# Designing an antibody Fv against a mobilization protein

An arginine stands out in the mostly helical site considered here, its long, charged side chain lying next to a group of leucines and valines. It belongs to a mobilization protein, of which our target may be a single domain. The binder is an antibody Fv, made of VH and VL.

Target sequence: MKTLQQQIASAEAKLARLRTKKKASDTRVKIVVGAVVAKAALESPQAAAKLAALLRERVTRDLDVKELQPLLSDLDQKAAQDE

Starting design: VH: QVQLVQSGAEVKKPGSSVKVSCKASGGTFNKYAISWVRQAPGQGLEWMGGITPIIDTTNYAQKFQGRVTITADESTSTAYMELSSLRSEDTAVYYCARETLSGSFSTSFDVWGQGTMVTVSS VL: QSVLTQPPSVSGAPGQRVTISCTGGNSNIGDVFEVHWYQQLPGAAPKLLIYGNDKRPSGVPDRFSGSQSGTSASLAITGLQADDEADYYCQSKDNKRSPLFFGGGTQLTVL

Here is the predicted structure of the unmutated complex.
């Protein structure tokens, strides 16, 4: 017969494992969405222009600006097609 | 060739509003941000704000927040800047300018309108 | 707060070299944001002269050059000509307040 303290500890451990699993799943979804969107944007001048505009509007952290510079350059080059 | 053609000069009284137009030709309008930059006589360039139609987003310089409204009409390839509660210090040439697609997060402007003189006097 | 600072004026003789400085802070000039330069001839709209710190658009002669180091950028003009007499503006971004800032401008006189 488990004590109430033992039952609480077991439930807390299970909750922690579920939260970790949920976080990992959420991260994987974002990675897949990001890969799909970035690839699609590089295939269309309008989609490239839209993604480039969103990155300029929403990306503010200096590290992210630096990391995204090559992508932004490719998007702008693609967006300029159809001039 | 992309060109930006602005509406003609205006003379306004203090307290009124002015709306300047900027028509783009020779390119795809909605892909580019359009900014408004003013220059008072003998003074420097001052960014007022801009619009990015493809993401339906506007940004305003803090100094003009609440007095400036920037809009765009994609069907006519025209951007508009409206400045309200005019004062004599708003006397300036108002330029529209188009974003350069050069890959920089710090955007530059490669195409400029001819400018619109707005004179605010009693 | 973060403002791009330029000297109000510079001068040089024909054929000489001048430089125009543009000084900001870490939030607008540095490794993250590139600086652009504009020439404004008397009575004209500004014209993009240098973009991305050091790149020239088509049609801009190579006697115009740009550089960036730390929180400062510089426009260099060699072989000064009378037609270079104009106002010059730097421009970058400030993440704190506004996506775009111009420097105060520098009046170049060719003597």
């Amino acid at each position: 017969m488990k004590t109430l303290q033992q039952q609480i500890a077991s439930a807390e451990a299970k909750l922690a494992r579920l939260r970790t699993k949920k976080k990992a799943s959420d991260t994987r979804v974002k990675i897949v969405v990001g890969a799909v969107v970035a690839k699609a944007a590089l295939e269309s001048p309008q989609a490239a222009a839209k993604l480039a505009a969103l990155l300029r509007e929403r990306v503010t952290r200096d590290l992210d600006v630096k990391e995204l510079q090559p992508l932004l350059s490719d998007l702008d080059q693609k967006a300029a097609q159809d001039e | 060739q992309v060109q930006l053609v602005q509406s003609g000069a205006e003379v306004k009284k203090p307290g009124s509003s002015v709306k300047v137009s900027c028509k783009a030709s020779g390119g795809t309008f909605n892909k580019y941000a359009i900014s408004w930059v003013r220059q008072a006589p003998g003074q420097g360039l001052e960014w007022m704000g801009g619009i990015t139609p493809i993401i339906d987003t506007t940004n305003y310089a803090q100094k003009f927040q609440g007095r400036v409204t920037i809009t765009a009409d994609e069907s006519t390839s025209t951007a508009y800047m409206e400045l309200s509660s005019l004062r004599s210090e708003d006397t300036a040439v108002y330029y529209c300018a188009r974003e350069t697609l050069s890959g920089s997060f710090s955007t530059s402007f490669d195409v400029w309108g001819q400018g619109t003189m707005v004179t605010v006097s009693s | 707060q973060s403002v791009l600072t330029q000297p109000p004026s510079v001068s040089g003789a024909p054929g000489q070299r001048v430089t125009i400085s543009c000084t900001g802070g870490n939030s607008n000039i540095g490794d993250v944001f590139e600086v652009h330069w504009y020439q404004q001839l008397p009575g004209a709209a500004p014209k993009l002269l240098i973009y991305g710190n050091d790149k020239r658009p088509s049609g801009v002669p190579d006697r115009f050059s740009g550089s960036q180091s730390g929180t400062s950028a510089s426009l260099a003009i060699t072989g000064l000509q009378a037609d270079d007499e104009a106002d010059y503006y730097c421009q970058s971004k400030d993440n704190k307040r506004s996506p775009l800032f111009f420097g105060g401008g520098t009046q170049l006189t060719v003597l």

Nothing here has been measured: all structures and outcomes are computed predictions. Numbering runs sequentially along each chain, with no antibody numbering scheme. Binder residues are marked VH or VL.

At the start, CDR-H3 reaches from the target's Val59 and Val65 to its Ala80, and VH Glu99 forms a salt bridge with that arginine, Arg56. CDR-H1 and CDR-H2 cover the target around Ala49 and Glu57, while VL approaches Asp62 and Val65. Each variant is built on the running best and compared with it.

## 1. VH L101F

The predicted affinity class for VH L101F is improved. In CDR-H3, VH Leu101 rests against the target's Asp76, Ala79 and Ala80. Phenylalanine keeps these neighbours and also reaches target Ala49. Alanines leave a shallow, nonpolar surface, which a flat ring plausibly covers better than a branched side chain. This replacement is carried forward.

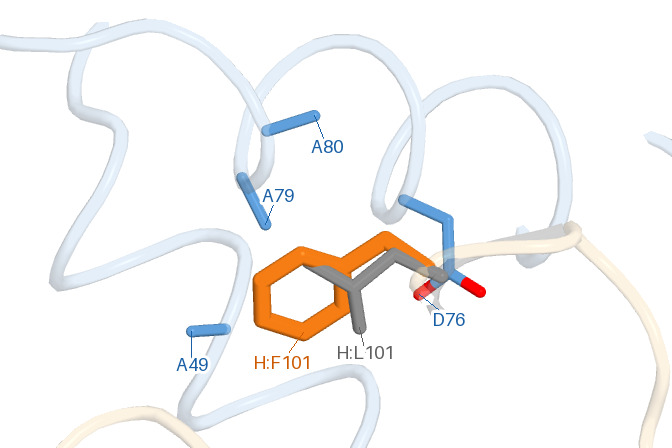
VH L101F beside target Ala49, Asp76, Ala79 and Ala80, with the old side chain gray, the new one orange and target residues blue. The close-ups each come from a single predicted structure, whose polar contacts are dashed; the description keeps to bonds found in a majority of the models.

## 2. VH K31M

VH K31M is predicted to impair binding severely. VH Lys31, in CDR-H1, lies against target Ala49 and hydrogen-bonds to the backbone of Ala79 and Gln81. With methionine, the complex cannot be modelled reliably. Methionine has similar reach but lacks the charged amino group, suggesting that those backbone bonds matter.

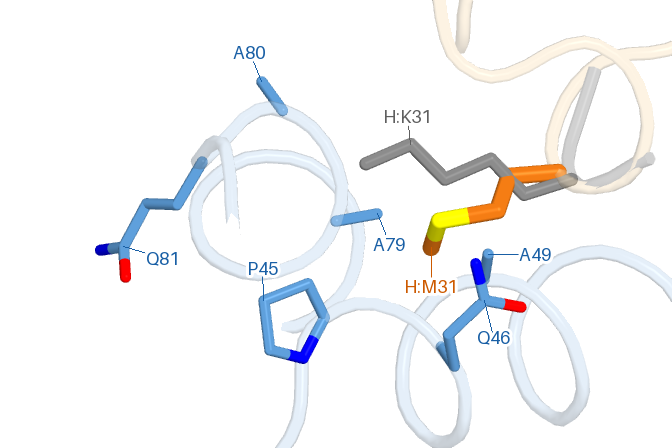
VH K31M overlaid on the earlier design's pose, near target Ala49, Ala79 and Gln81.

## 3. VH K31Y

With VH K31Y, the binder is expected to rank far below the running best. Again no dependable binding arrangement emerges. Tyrosine can donate a hydrogen bond, but its rigid, neutral ring probably cannot stand in for a flexible lysine reaching the target backbone at Ala79 and Gln81.

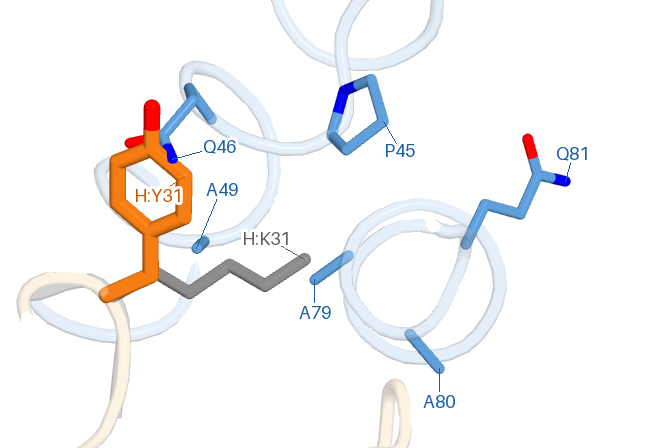
VH K31Y superimposed on the earlier pose, with target Ala49, Ala79 and Gln81.

## 4. VH F101W

The VH F101W variant's predicted affinity sinks below the running best. Tryptophan still meets target Asp76 and Ala79 but loses Ala49 and Ala80. VH Lys31 gains a salt bridge to target Asp82, and VH Thr107 contacts Arg56. However, the VH Lys31 bond to Gln81, the VH Ser102 bond to Asp76 and the VH Glu99 bridge to Arg56 all disappear. The larger ring seems to unsettle its surroundings.

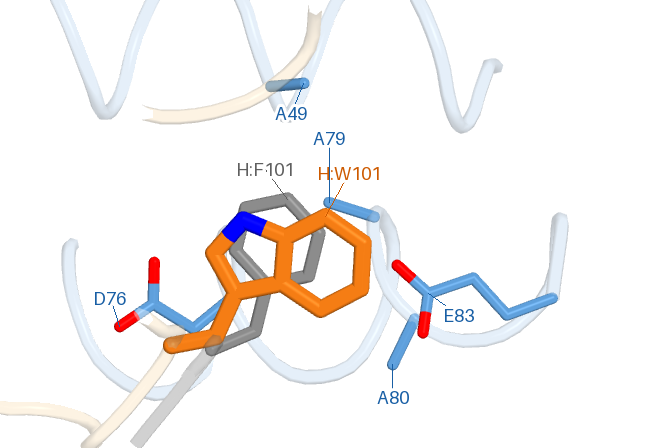
VH F101W with target Ala49, Asp76, Ala79, Ala80 and Glu83.

## 5. VH F105Y

The computed annotation for VH F105Y is strongly affinity-reducing. VH Phe105, in CDR-H3, nestles among the target's Leu55, Arg56, Val59, Val65, Leu68, Gln69 and Leu72. Tyrosine yields no trustworthy model of the complex. Its only addition is a hydroxyl, which may be too bulky or too polar for this largely hydrophobic pocket.

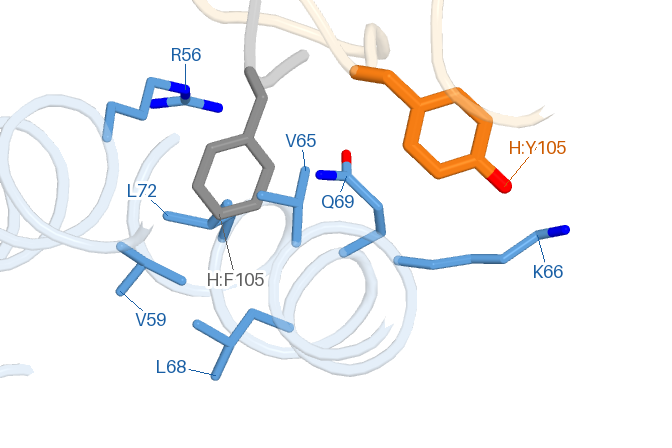
VH F105Y among target Arg56, Val59, Val65, Leu68 and Leu72.

## 6. VH F101Y

For VH F101Y, the modelled affinity class is compromised. Tyrosine touches target Arg56 and Asp76, giving up the alanines that phenylalanine covers. VH Lys31 and VH Tyr32 pick up target Glu83, but the VH Lys31 bond to Gln81 and the VH Glu99 bridge to Arg56 are lost. A hydroxyl may be poorly suited to the alanine patch.

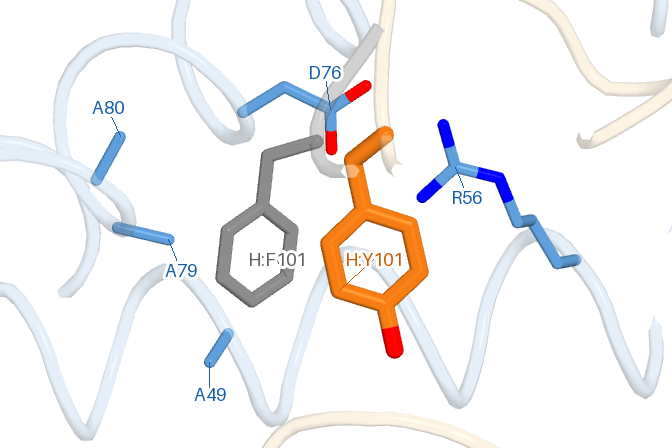
VH F101Y near target Ala49, Arg56, Asp76, Ala79 and Ala80.

## 7. VH S104G

Against this target, VH S104G is predicted to be a wash. VH Ser104, in CDR-H3, hydrogen-bonds to target Arg56 through its own backbone, and glycine does the same, so the side chain appears dispensable. The VH Glu99 salt bridge goes, while VH Asn30 gains target Gln46, VH Thr107 gains Arg56 and VL Asp31 gains Lys66. Serine stays.

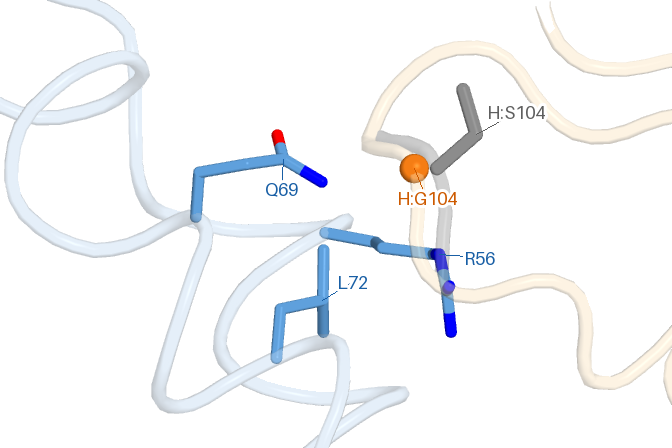
VH S104G beside target Arg56, Gln69 and Leu72.

## 8. VH F105L

With VH F105L, the binder likely ranks far below the running best. Leucine retains only target Val65 and Gln69 from the pocket that phenylalanine occupies. Being hydrophobic is apparently not enough: the side chain must also have the size and shape to reach Leu55, Val59 and Leu68.

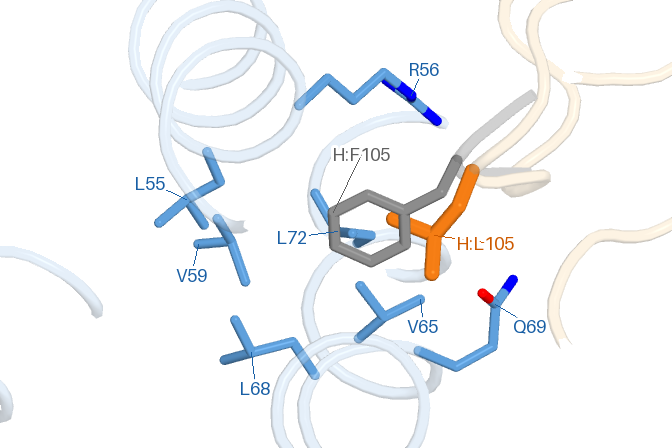
VH F105L with target Leu55, Val59, Val65, Leu68, Gln69 and Leu72.

## 9. VL K55Q

The VL K55Q variant's computed affinity falls far below the running best. VL Lys55, in CDR-L2, has no consistent contact with the target, yet glutamine leaves the complex without a reliable placement. The contacts do not explain this result.

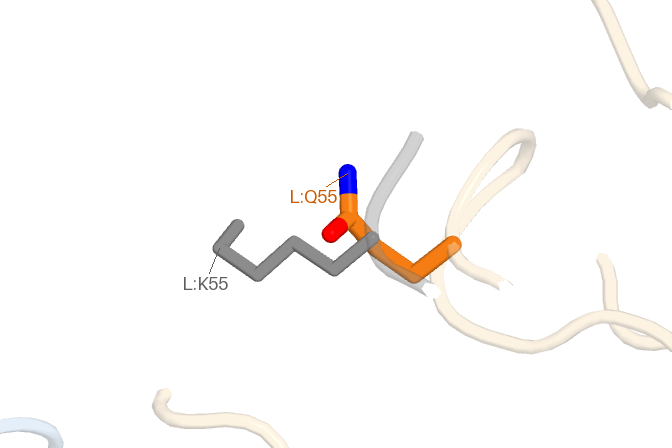
VL K55Q, with no target residue near enough to be drawn.

## 10. VH T107L

The predicted annotation for VH T107L is affinity-enhancing. VH Thr107, in CDR-H3, only grazes target Arg56, whereas leucine settles against it. Arginine has a hydrocarbon stem beneath its charged tip, which a longer nonpolar neighbour can plausibly cover while the VH Glu99 salt bridge persists.

Elsewhere, VH Asn30 hydrogen-bonds to target Gln46, VH Lys31 also touches Gln46, and VL Asp31 forms a salt bridge with Lys66. Leucine is carried forward alongside VH Phe101.

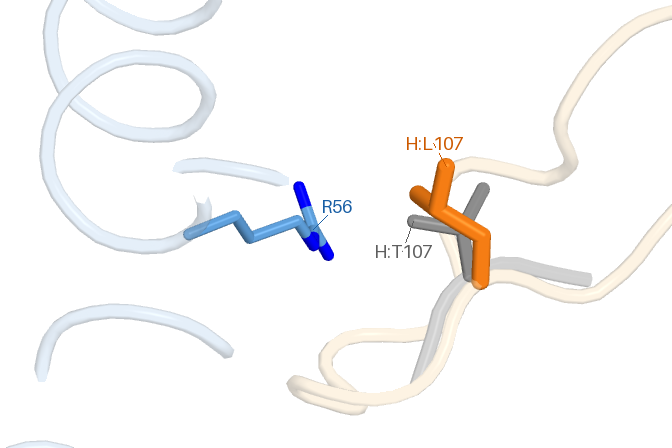
VH T107L next to target Arg56.

## 11. VH G103A

The expected affinity class for VH G103A is severely compromised. VH Gly103, in CDR-H3, makes a backbone hydrogen bond to target Asp76. Alanine keeps it and adds contact with Ser73, so lost contacts cannot account for the drop. The methyl group may crowd the target helix or strain a loop shape that glycine adopts easily.

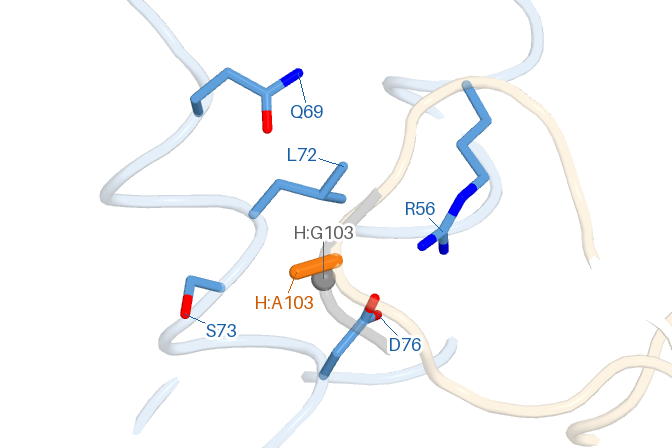
VH G103A near target Leu72, Ser73 and Asp76.

## 12. VH F105N

VH F105N is a predicted impairment, and a large one. Asparagine merely brushes target Arg56, Val65 and Gln69. The VH Glu99 bridge to Arg56 is lost, as are the links from VL Asn28 to Asp62 and from VL Asp31 to Lys66. A small polar side chain presumably leaves the pocket unfilled and loosens the interface around it.

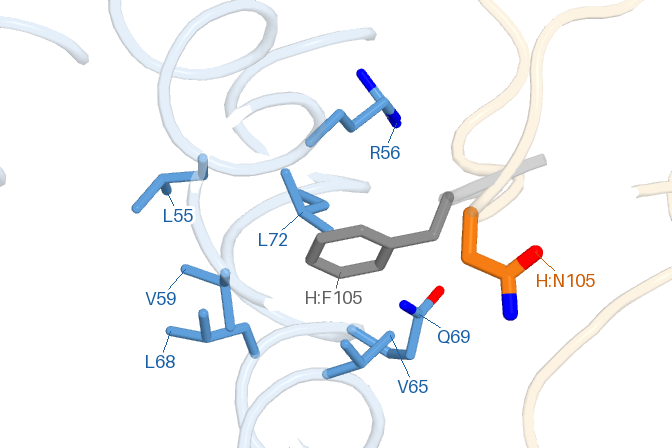
VH F105N among target Arg56, Val59, Val65, Gln69 and Leu72.

## 13. VH F105L

With VH F105L, now alongside VH Leu107, the predicted binding again ranks far below the running best. Leucine reaches only target Val65 and Leu72. VH Lys31 loses Gln46, VH Glu99 loses Arg56 and VL Val32 loses Asp62. In both backgrounds, leucine seems too small to replace the ring.

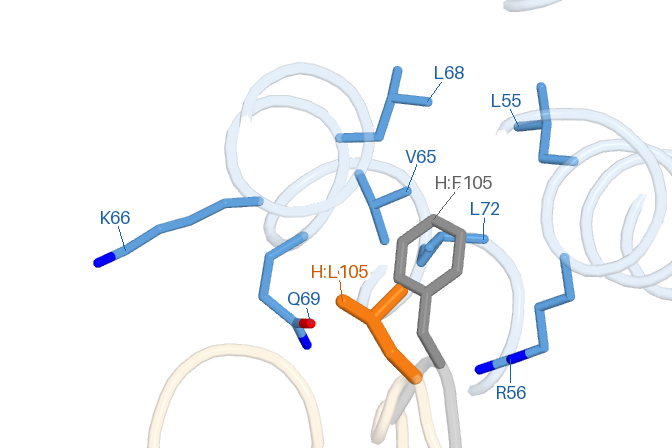
VH F105L beside target Leu55, Arg56, Val65, Leu68 and Leu72.

## 14. VL N28K

The VL N28K variant's affinity is predicted to stay about level with the running best. VL Asn28, in CDR-L1, hydrogen-bonds to target Asp62. Lysine finds no lasting partner despite the aspartate's opposite charge, and VH Lys31 slips away from Gln46. The asparagine's bond probably contributes little, but the replacement brings no gain and is not kept.

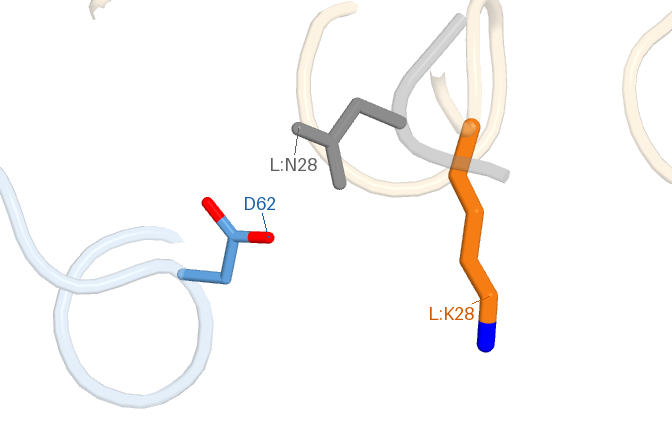
VL N28K near target Asp62.

## 15. VH F101Y

In the VH Leu107 background, the computed annotation for VH F101Y is affinity-reducing. Here both rings touch the same target residues, Asp76, Ala79 and Ala80, so the contacts alone do not explain the loss. The cost of drawing a hydroxyl out of water near a nonpolar patch would fit both tyrosine variants at this position.

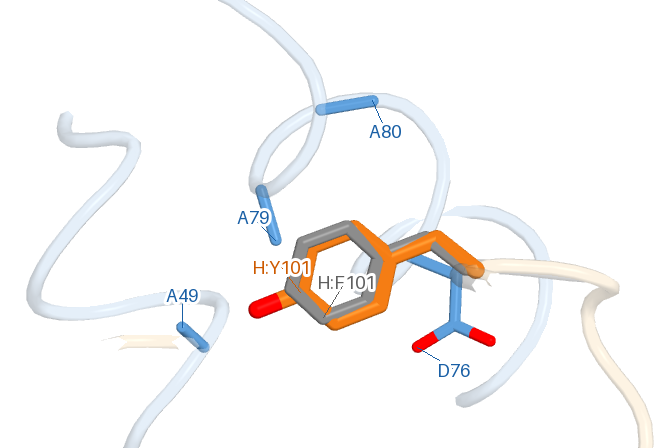
VH F101Y with target Ala49, Asp76, Ala79 and Ala80.

## 16. VH I55Y

The predicted affinity class for VH I55Y is essentially unaltered. VH Ile55, in CDR-H2, lies against target Ala53, Leu54 and Glu57. Tyrosine keeps these and hydrogen-bonds to Glu57, but VH Thr57 and VH Asn59 lose their hold on that glutamate, and VH Lys31 loses Gln46. VH Phe101 regains Ala49, and VL Lys93 bonds to the Arg56 backbone. Gains and losses appear to cancel, and isoleucine stays.

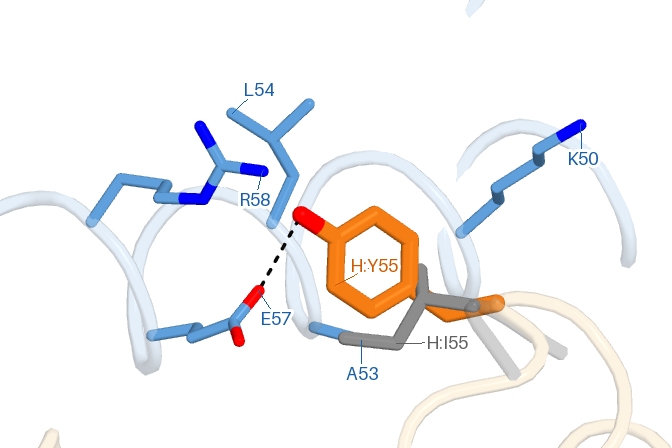
VH I55Y beside target Ala53, Leu54 and Glu57.

## What the target wants

The best design overall carries VH L101F/T107L. It is predicted to bind far better than the starting design, with moderate confidence in the modelled interface.

Final design: VH: QVQLVQSGAEVKKPGSSVKVSCKASGGTFNKYAISWVRQAPGQGLEWMGGITPIIDTTNYAQKFQGRVTITADESTSTAYMELSSLRSEDTAVYYCARETFSGSFSLSFDVWGQGTMVTVSS VL: QSVLTQPPSVSGAPGQRVTISCTGGNSNIGDVFEVHWYQQLPGAAPKLLIYGNDKRPSGVPDRFSGSQSGTSASLAITGLQADDEADYYCQSKDNKRSPLFFGGGTQLTVL

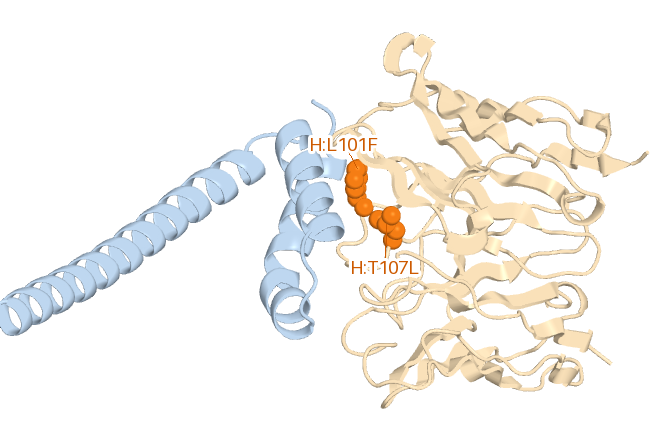
The whole final complex, with the target pale blue, the binder pale orange and the side chains that differ from the start as orange spheres.

The predictions favor an interface centred on CDR-H3. Phenylalanine at VH 105 fills the target's hydrophobic pocket around Val59, Val65 and Leu72, and phenylalanine at VH 101 covers Ala79 and Ala80. Target Arg56 is best served by leucine at VH 107, together with the salt bridge from VH Glu99. Glycine is preferred at VH 103, by target Asp76, and lysine at VH 31, where it reaches the backbone of Ala79 and Gln81.

The predictions argue against tyrosine at either phenylalanine position, tryptophan at VH 101, smaller side chains at VH 105, alanine at VH 103, and neutral replacements for VH Lys31. They also favor keeping VL Lys55, for reasons that remain unclear. VH 55, VH 104 and VL 28 each tolerate the replacement tried, with no expected gain in affinity.